Target, a peptidase propeptide and YPEB domain-containing protein from Alphaproteobacteria: MTKDAPGIERAGPDFSVDAGLLADSFGITQAQVQQEMRAGGITSRCEAGVDEDAGRWRLTFHRGERAVRFIVDDAGQVLTRVSFPIRTA

Starting antibody Fv, numbered sequentially along each chain: VH: QVQLVQSGAEVKKPGSSVKVSCKASGYTFTLHDVNWVRQAPGQGLEYLGIIEPFLNDTNYNEKFKGRVTITADKSTSTAYMELSSLRSEDTAVYYCARDNNEIDNSGSGIDVWGQGTMVTVSS VL: DVVMTQSPLSLPVTLGQPASISCRSSQSLVDSDGNTYLYWFQQRPGQSPRRLIYQASNRASGVPDRFSGSGSGTDFTLKISRVEAEDVGVYYCMQKDEKSLTFGQGTKLEIK

Here is the predicted structure of the unmutated complex.
Amino acid sequence: MTKDAPGIERAGPDFSVDAGLLADSFGITQAQVQQEMRAGGITSRCEAGVDEDAGRWRLTFHRGERAVRFIVDDAGQVLTRVSFPIRTA
Amino acid sequence: QVQLVQSGAEVKKPGSSVKVSCKASGYTFTLHDVNWVRQAPGQGLEYLGIIEPFLNDTNYNEKFKGRVTITADKSTSTAYMELSSLRSEDTAVYYCARDNNEIDNSGSGIDVWGQGTMVTVSS
Amino acid sequence: DVVMTQSPLSLPVTLGQPASISCRSSQSLVDSDGNTYLYWFQQRPGQSPRRLIYQASNRASGVPDRFSGSGSGTDFTLKISRVEAEDVGVYYCMQKDEKSLTFGQGTKLEIK
Repeated sequence: MTKDAPGIERAGPDFSVDAGLLADSFGITQAQVQQEMRAGGITSRCEAGVDEDAGRWRLTFHRGERAVRFIVDDAGQVLTRVSFPIRTA
Repeated sequence: QVQLVQSGAEVKKPGSSVKVSCKASGYTFTLHDVNWVRQAPGQGLEYLGIIEPFLNDTNYNEKFKGRVTITADKSTSTAYMELSSLRSEDTAVYYCARDNNEIDNSGSGIDVWGQGTMVTVSS
Repeated sequence: DVVMTQSPLSLPVTLGQPASISCRSSQSLVDSDGNTYLYWFQQRPGQSPRRLIYQASNRASGVPDRFSGSGSGTDFTLKISRVEAEDVGVYYCMQKDEKSLTFGQGTKLEIK
């Protein structure tokens, strides 16, 4: 039984992010997330915190004109989440 | 409970610099962003830039590129805005404002403002 | 670049009467996820701005229910159902994207 699964788990030096969490964040289906991840339509970046933020990580996902950013602890517990549009001129 | 307290008023000569501080309390400083906005007398609000203290990421309004520097000190929960090469048209009240990054994504945007810092540039 | 245009810029209102402020953006503020990144702030004379409305229609905590926000796409409206003396001030709309924020010019509400 997965008690309070956050949708993000530590995977060695990286994190595994559940397709359902990204689907909710981008307003699309899980199948679309998986398809677009495979095709390179959703890209990701993982950055470690320093000093007071050691043991925290910033995960950023870009899809088209949107980005979603999470700050998580070492176990993948989500501390913040923000979703924002990226507008072209 | 969330508070942003800014440093006191400044009177400056043209060509000099000013550094305004913004001390945050009532929340985890590095988990939310800090915006800087100014308002010249009788004028509207003008955006200067933003800092994410977690990784010290900044973005600046292009109008101020090269003159504005925004920094943060995690150990004191304080953000700073420095404006150089001051001109008389830089006379304004300068505000810091928290950009809320709530877990449920409901607060993406400014939710709390500092009290403002008057900067007067005159010869 | 997103341009935010408010109208009117000056709004004299009789106490107890409704008021309506328009804000238009040069680009749609509604994202594919259905959220609208449009915000309203009130600045009373001599004070810092305060948040009234977030994401087009949600009242911030402590904001009286006589304030409401509506609209979608590029057209947005802030309404005050019955203007009170304490509502005097300047009202700003704002949009946010990853790199910047853009404010409207402001609408000065006065009691006539």

All structures and binding effects here are computed predictions, not experimental findings.

## Trial 1

Heavy-chain F54 lies against target G49, D53, R56, W57, R58 and I71, and heavy-chain L55 against target E47 and R58. Light-chain E98 meets target F84, P85 and I86. What is the likely effect of heavy-chain F54V and L55F with light-chain E98Y?

Prediction: Likely a loss in binding.

F55 adds target A48 and G49, but V54 keeps only D53, and Y98 loses I86. Removing the ring at 54 may be the main cost. The starting sequence remains the working design.

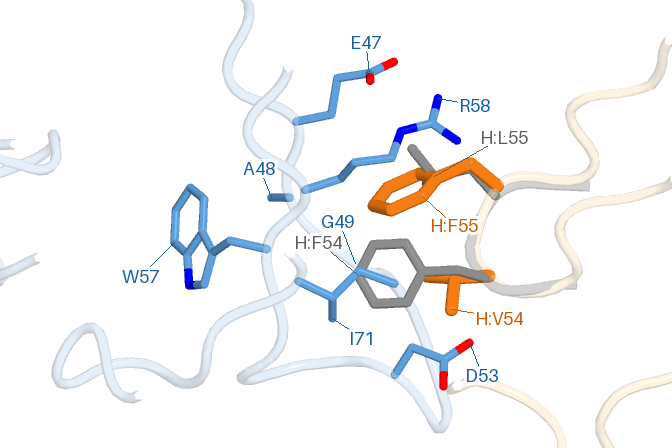
Heavy-chain F54V and L55F near target E47, D53 and R58, with old side chains gray, new ones orange and target residues blue. Dashes in these pictures mark polar contacts in a single prediction; the discussion ignores those that don't recur across predictions.

## Trial 2

Light-chain S28 grazes target R87, light-chain D31 forms a salt bridge with target R66, and the light-chain K96 backbone hydrogen-bonds to R87. Would S28R, D31F and K96Y make a stronger or weaker binder?

Prediction: Neither; comparable to before.

Both bonds disappear, but F31 rests against target E65 and P85, and light-chain Q95 picks up R87, perhaps compensating. The substitutions are not kept.

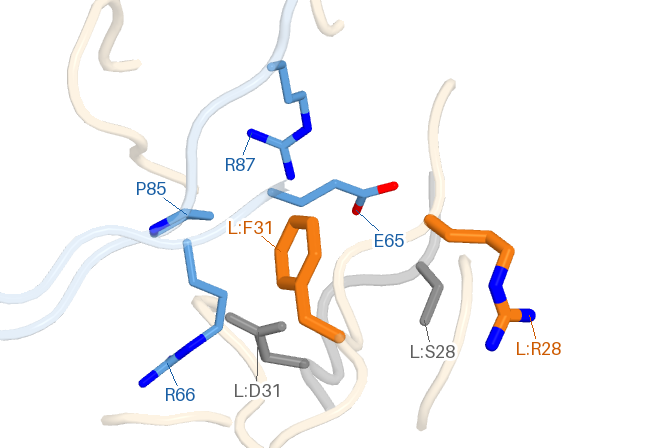
Light-chain D31F and S28R beside target E65, R66, P85 and R87.

## Trial 3

Light-chain E98 touches target F84 and I86 and bonds to the P85 backbone, while light-chain K99 has no lasting contact. Does combining E98Y and K99S raise, lower or preserve binding?

Prediction: Raises it.

Y98 lies against target F84 and hydrogen-bonds to target R69, which loses its salt bridge with heavy-chain D33. A ring with a polar tip plausibly suits this mixed surface, though S99 could contribute without touching it. Both substitutions enter the working design.

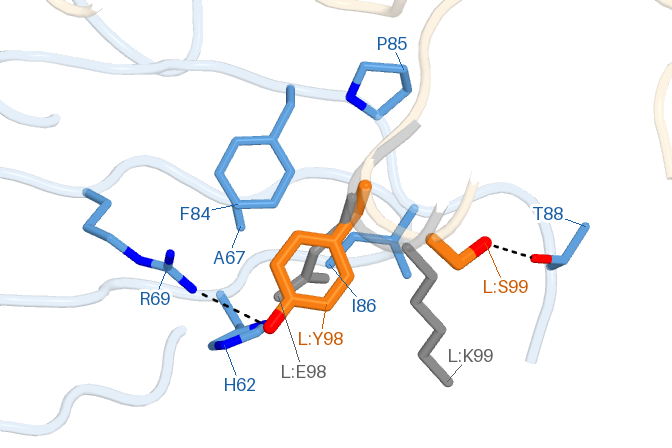
Light-chain E98Y and K99S with target R69, F84, P85 and I86.

## Trial 4

Heavy-chain E52 forms salt bridges with target R58 and R69, and light-chain Y98 engages target R69 and F84. Is the E52Y and Y98K variant affinity-enhancing, affinity-reducing or neutral?

Prediction: Affinity-reducing.

Y52 only brushes the arginines, and K98 scarcely reaches target P85. Removing an acid and adding a positive charge probably both sit poorly with this basic patch. The working design stands.

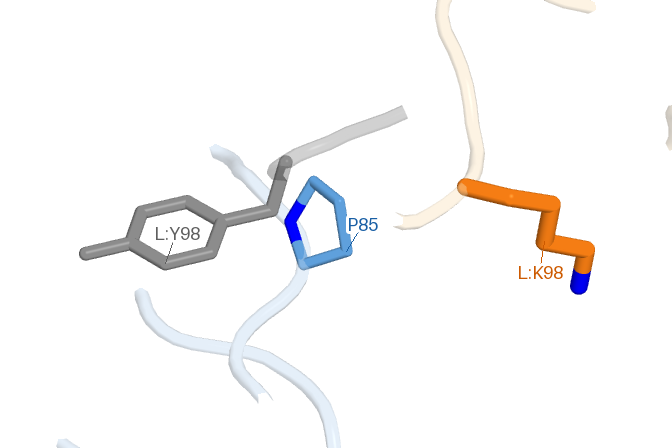
Light-chain Y98K near target P85, with the old binder overlaid on the new pose.

## Trial 5

Heavy-chain D57 pairs its charge with target R58, while light-chain Y98 holds target R69 and F84. Does binding survive D57S and Y98N intact?

Prediction: No, it weakens.

S57 offers R58 a hydrogen bond in place of the salt bridge. N98 meets target F84, P85 and I86 but misses R69. The lost charge, the lost ring or both could be responsible, and neither substitution is kept.

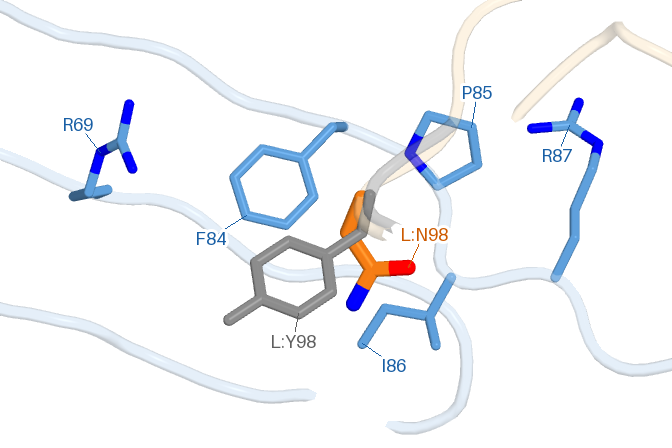
Light-chain Y98N beside target R69, F84, P85 and I86.

## Trial 6

Heavy-chain T30 hydrogen-bonds to target D53, heavy-chain L31 touches target I71, L79 and T80, and light-chain K96 now lacks a steady partner. What is the likely effect of T30S, L31Y and K96R?

Prediction: Likely no real change.

S30 retains the hydrogen bond, Y31 adds one to target R56, and R96 reaches target F84. The contacts do not explain why no gain follows. The working design is unchanged.

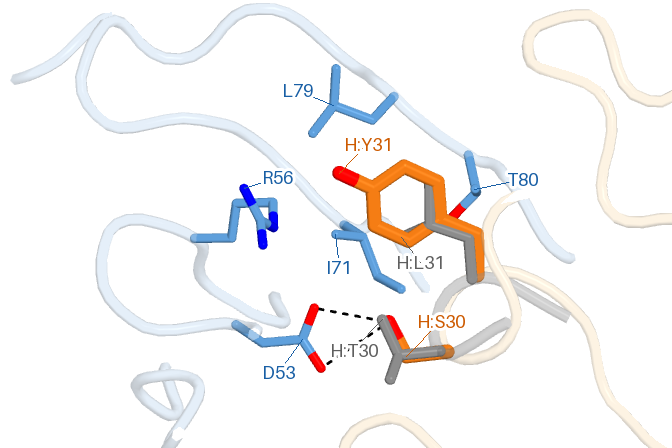
Heavy-chain L31Y and T30S with target D53, R56, I71, L79 and T80.

## Trial 7

Heavy-chain T30 both touches and hydrogen-bonds to target D53, whereas heavy-chain S108 makes no consistent contact. Would T30S and S108D give a stronger or weaker binder?

Prediction: Neither; about as before.

S30 still bonds to D53, and D108 finds no partner. A hydroxyl may be all that position 30 needs. The pair is set aside.

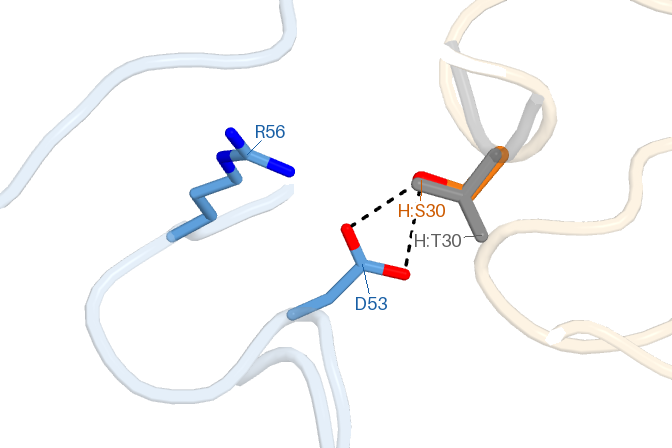
Heavy-chain T30S near target D53 and R56.

## Trial 8

Heavy-chain E102 has no stable contact, while light-chain Y98 meets target R69 and F84. Do E102W and Y98A raise, lower or preserve binding?

Prediction: They lower it sharply.

The antibody shifts. W102 lands on target D53, R56 and I71, A98 loses touch, and heavy-chain N101 and I103 give up contacts along target V78 to R81. Added bulk in one loop and a missing ring in another may displace the binder. Neither is retained.

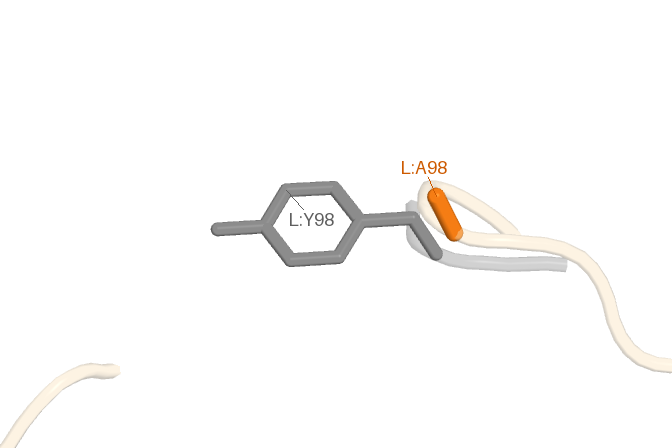
Light-chain Y98A, with the old binder overlaid on the new pose and no target residue near enough to draw.

## Trial 9

Heavy-chain F54 fills the site around target W57, and heavy-chain I103 rests on target V78, L79 and T80. Is F54L with I103E affinity-enhancing, affinity-reducing or neutral?

Prediction: Strongly affinity-reducing.

L54 reaches only target D53 and I71, and E103 trades its old neighbors for a salt bridge with target R81. That charge pair apparently cannot repay the lost hydrophobic packing. The working design stays.

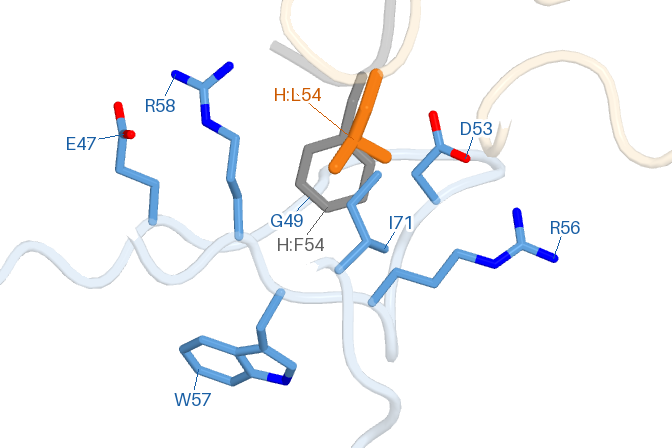
Heavy-chain F54L among target G49, D53, R56, W57, R58 and I71.

## Trial 10

Neither light-chain K96 nor light-chain L101 holds on to the target. Does binding survive K96R and L101A intact?

Prediction: Yes, and it improves.

R96 lies against target F84, and its backbone hydrogen-bonds to target R87. Heavy-chain D33 regains its salt bridge with target R69. K96R brings no gain in the trial 6 combination, so A101, though out of contact, may help the loop settle. Both join the working design.

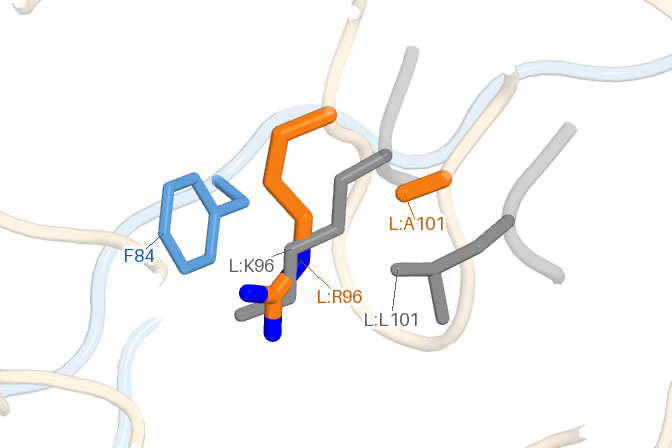
Light-chain K96R and L101A with target F84.

## Trial 11

Light-chain Y98 now touches target A67, F84 and I86 and bonds to the P85 backbone. Heavy-chain E102 skims target R81. What is the likely effect of Y98I with E102F?

Prediction: Likely a loss in binding.

I98 gives up A67, and F102 still only skims R81. Reduced packing or a hydrophobic ring left without a partner might explain the decline. Both are dropped.

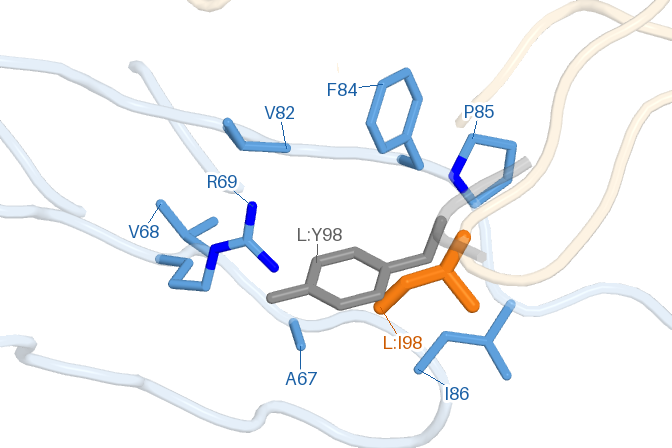
Light-chain Y98I near target A67, F84, P85 and I86.

## Trial 12

Heavy-chain L31 sits against target I71, L79 and T80, and light-chain Y98 against target A67, F84 and I86. Would L31F with Y98I make a stronger or weaker binder?

Prediction: Neither; much the same.

F31 adds target R56, while I98 again loses A67. Either the effects cancel or isoleucine costs little here. The working design keeps L31 and Y98.

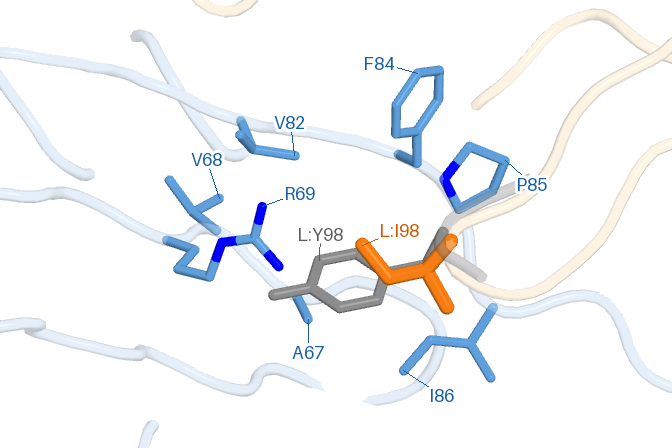
Light-chain Y98I with target A67, R69, F84 and I86.

## Trial 13

Heavy-chain N101 runs along target T80 to V82, heavy-chain S108 now touches target F84, and light-chain D33 forms a salt bridge with target R66. Do N101H, S108A and D33Y raise, lower or preserve binding?

Prediction: They lower it.

H101 adds a hydrogen bond to target R69, and Y33 spreads over target D24 to G27. However, the salt bridge goes and A108 leaves F84, losses that seem to outweigh the new contacts. None is carried forward.

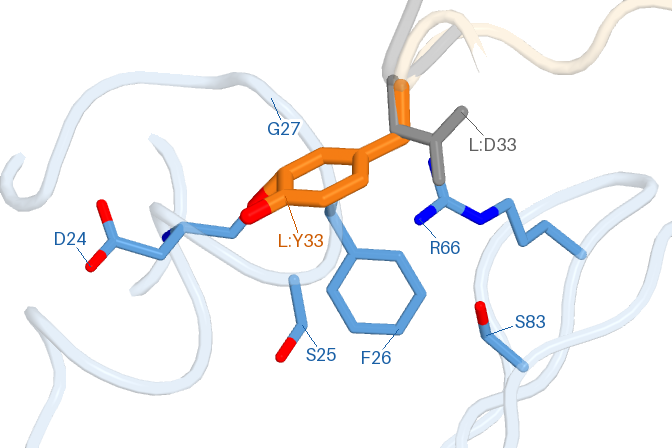
Light-chain D33Y beside target D24, S25, F26, G27 and R66.

## Trial 14

Heavy-chain F54 and L55 both lean on target R58, with target W57 and E47 among their other partners. Is F54V with L55G affinity-enhancing, affinity-reducing or neutral?

Prediction: Severely affinity-reducing.

The variant cannot be placed reliably on the target, so its contacts are unknown. Shrinking both side chains probably removes a central hydrophobic anchor. The working design is retained.

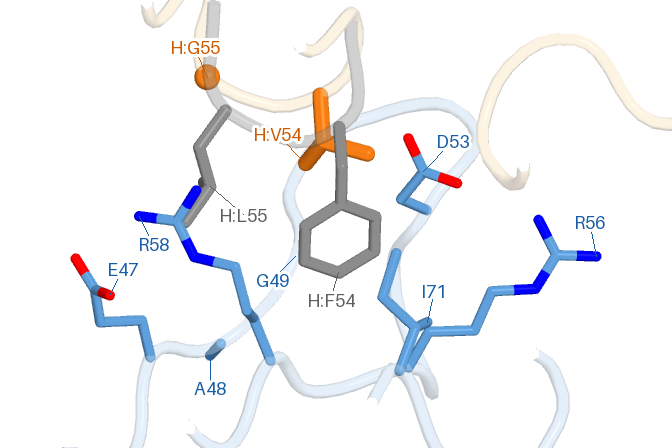
Heavy-chain F54V and L55G, overlaid on the earlier design's pose, near target E47, D53, R58 and I71.

## Trial 15

Heavy-chain T30 bonds to target D53, heavy-chain L31 touches target I71, L79 and T80, and heavy-chain S106 has no regular partner. Does binding survive T30S, L31Y and S106D intact?

Prediction: Yes, and it improves.

S30 keeps its bond, and Y31 adds packing and a hydrogen bond to target R56. Those contacts also appear in trial 6 without a gain, so D106 or the altered light chain may matter. D106 makes no steady contact, leaving the cause uncertain. All three enter the working design.

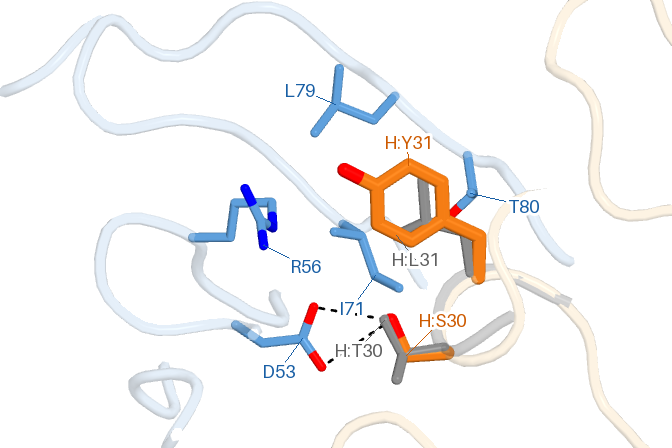
Heavy-chain L31Y and T30S beside target D53, R56, I71, L79 and T80.

## What the target wants

The best design carries heavy-chain T30S, L31Y and S106D with light-chain K96R, E98Y, K99S and L101A, and is predicted to bind far better than the start.

Final sequence: VH: QVQLVQSGAEVKKPGSSVKVSCKASGYTFSYHDVNWVRQAPGQGLEYLGIIEPFLNDTNYNEKFKGRVTITADKSTSTAYMELSSLRSEDTAVYYCARDNNEIDNDGSGIDVWGQGTMVTVSS VL: DVVMTQSPLSLPVTLGQPASISCRSSQSLVDSDGNTYLYWFQQRPGQSPRRLIYQASNRASGVPDRFSGSGSGTDFTLKISRVEAEDVGVYYCMQRDYSSATFGQGTKLEIK

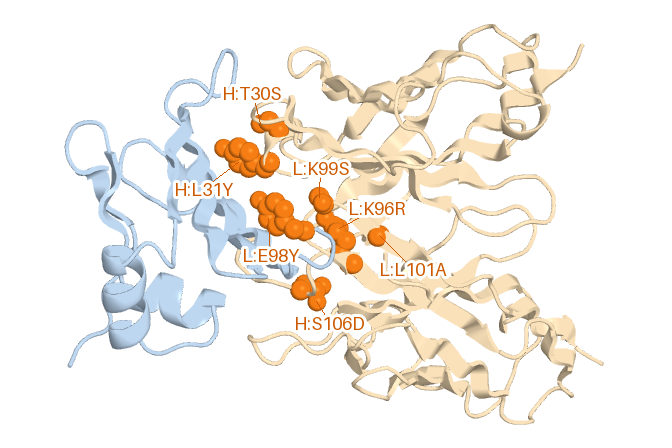
The final complex, with the target pale blue, the binder pale orange and substituted side chains as orange spheres.

The predictions favor acids facing the target's arginines: heavy-chain E52 and D57 at R58, heavy-chain D33 and E52 at R69, and light-chain D33 at R66. Light-chain D31 appears more replaceable.

They also favor hydrophobic packing from heavy-chain F54 and L55 around target R58, and from heavy-chain I103 near target V78. Tyrosine appears to suit light-chain 98, between target R69 and F84, with light-chain R96 alongside. Heavy-chain 31 accepts leucine or an aromatic ring, and heavy-chain 30 either serine or threonine.

The changes to avoid are smaller residues at heavy-chain 54, loss of the acids facing target R58 or at light-chain 33, aromatics at heavy-chain 102, and lysine, asparagine or alanine at light-chain 98. Because every trial combines substitutions, each of these preferences remains an inference.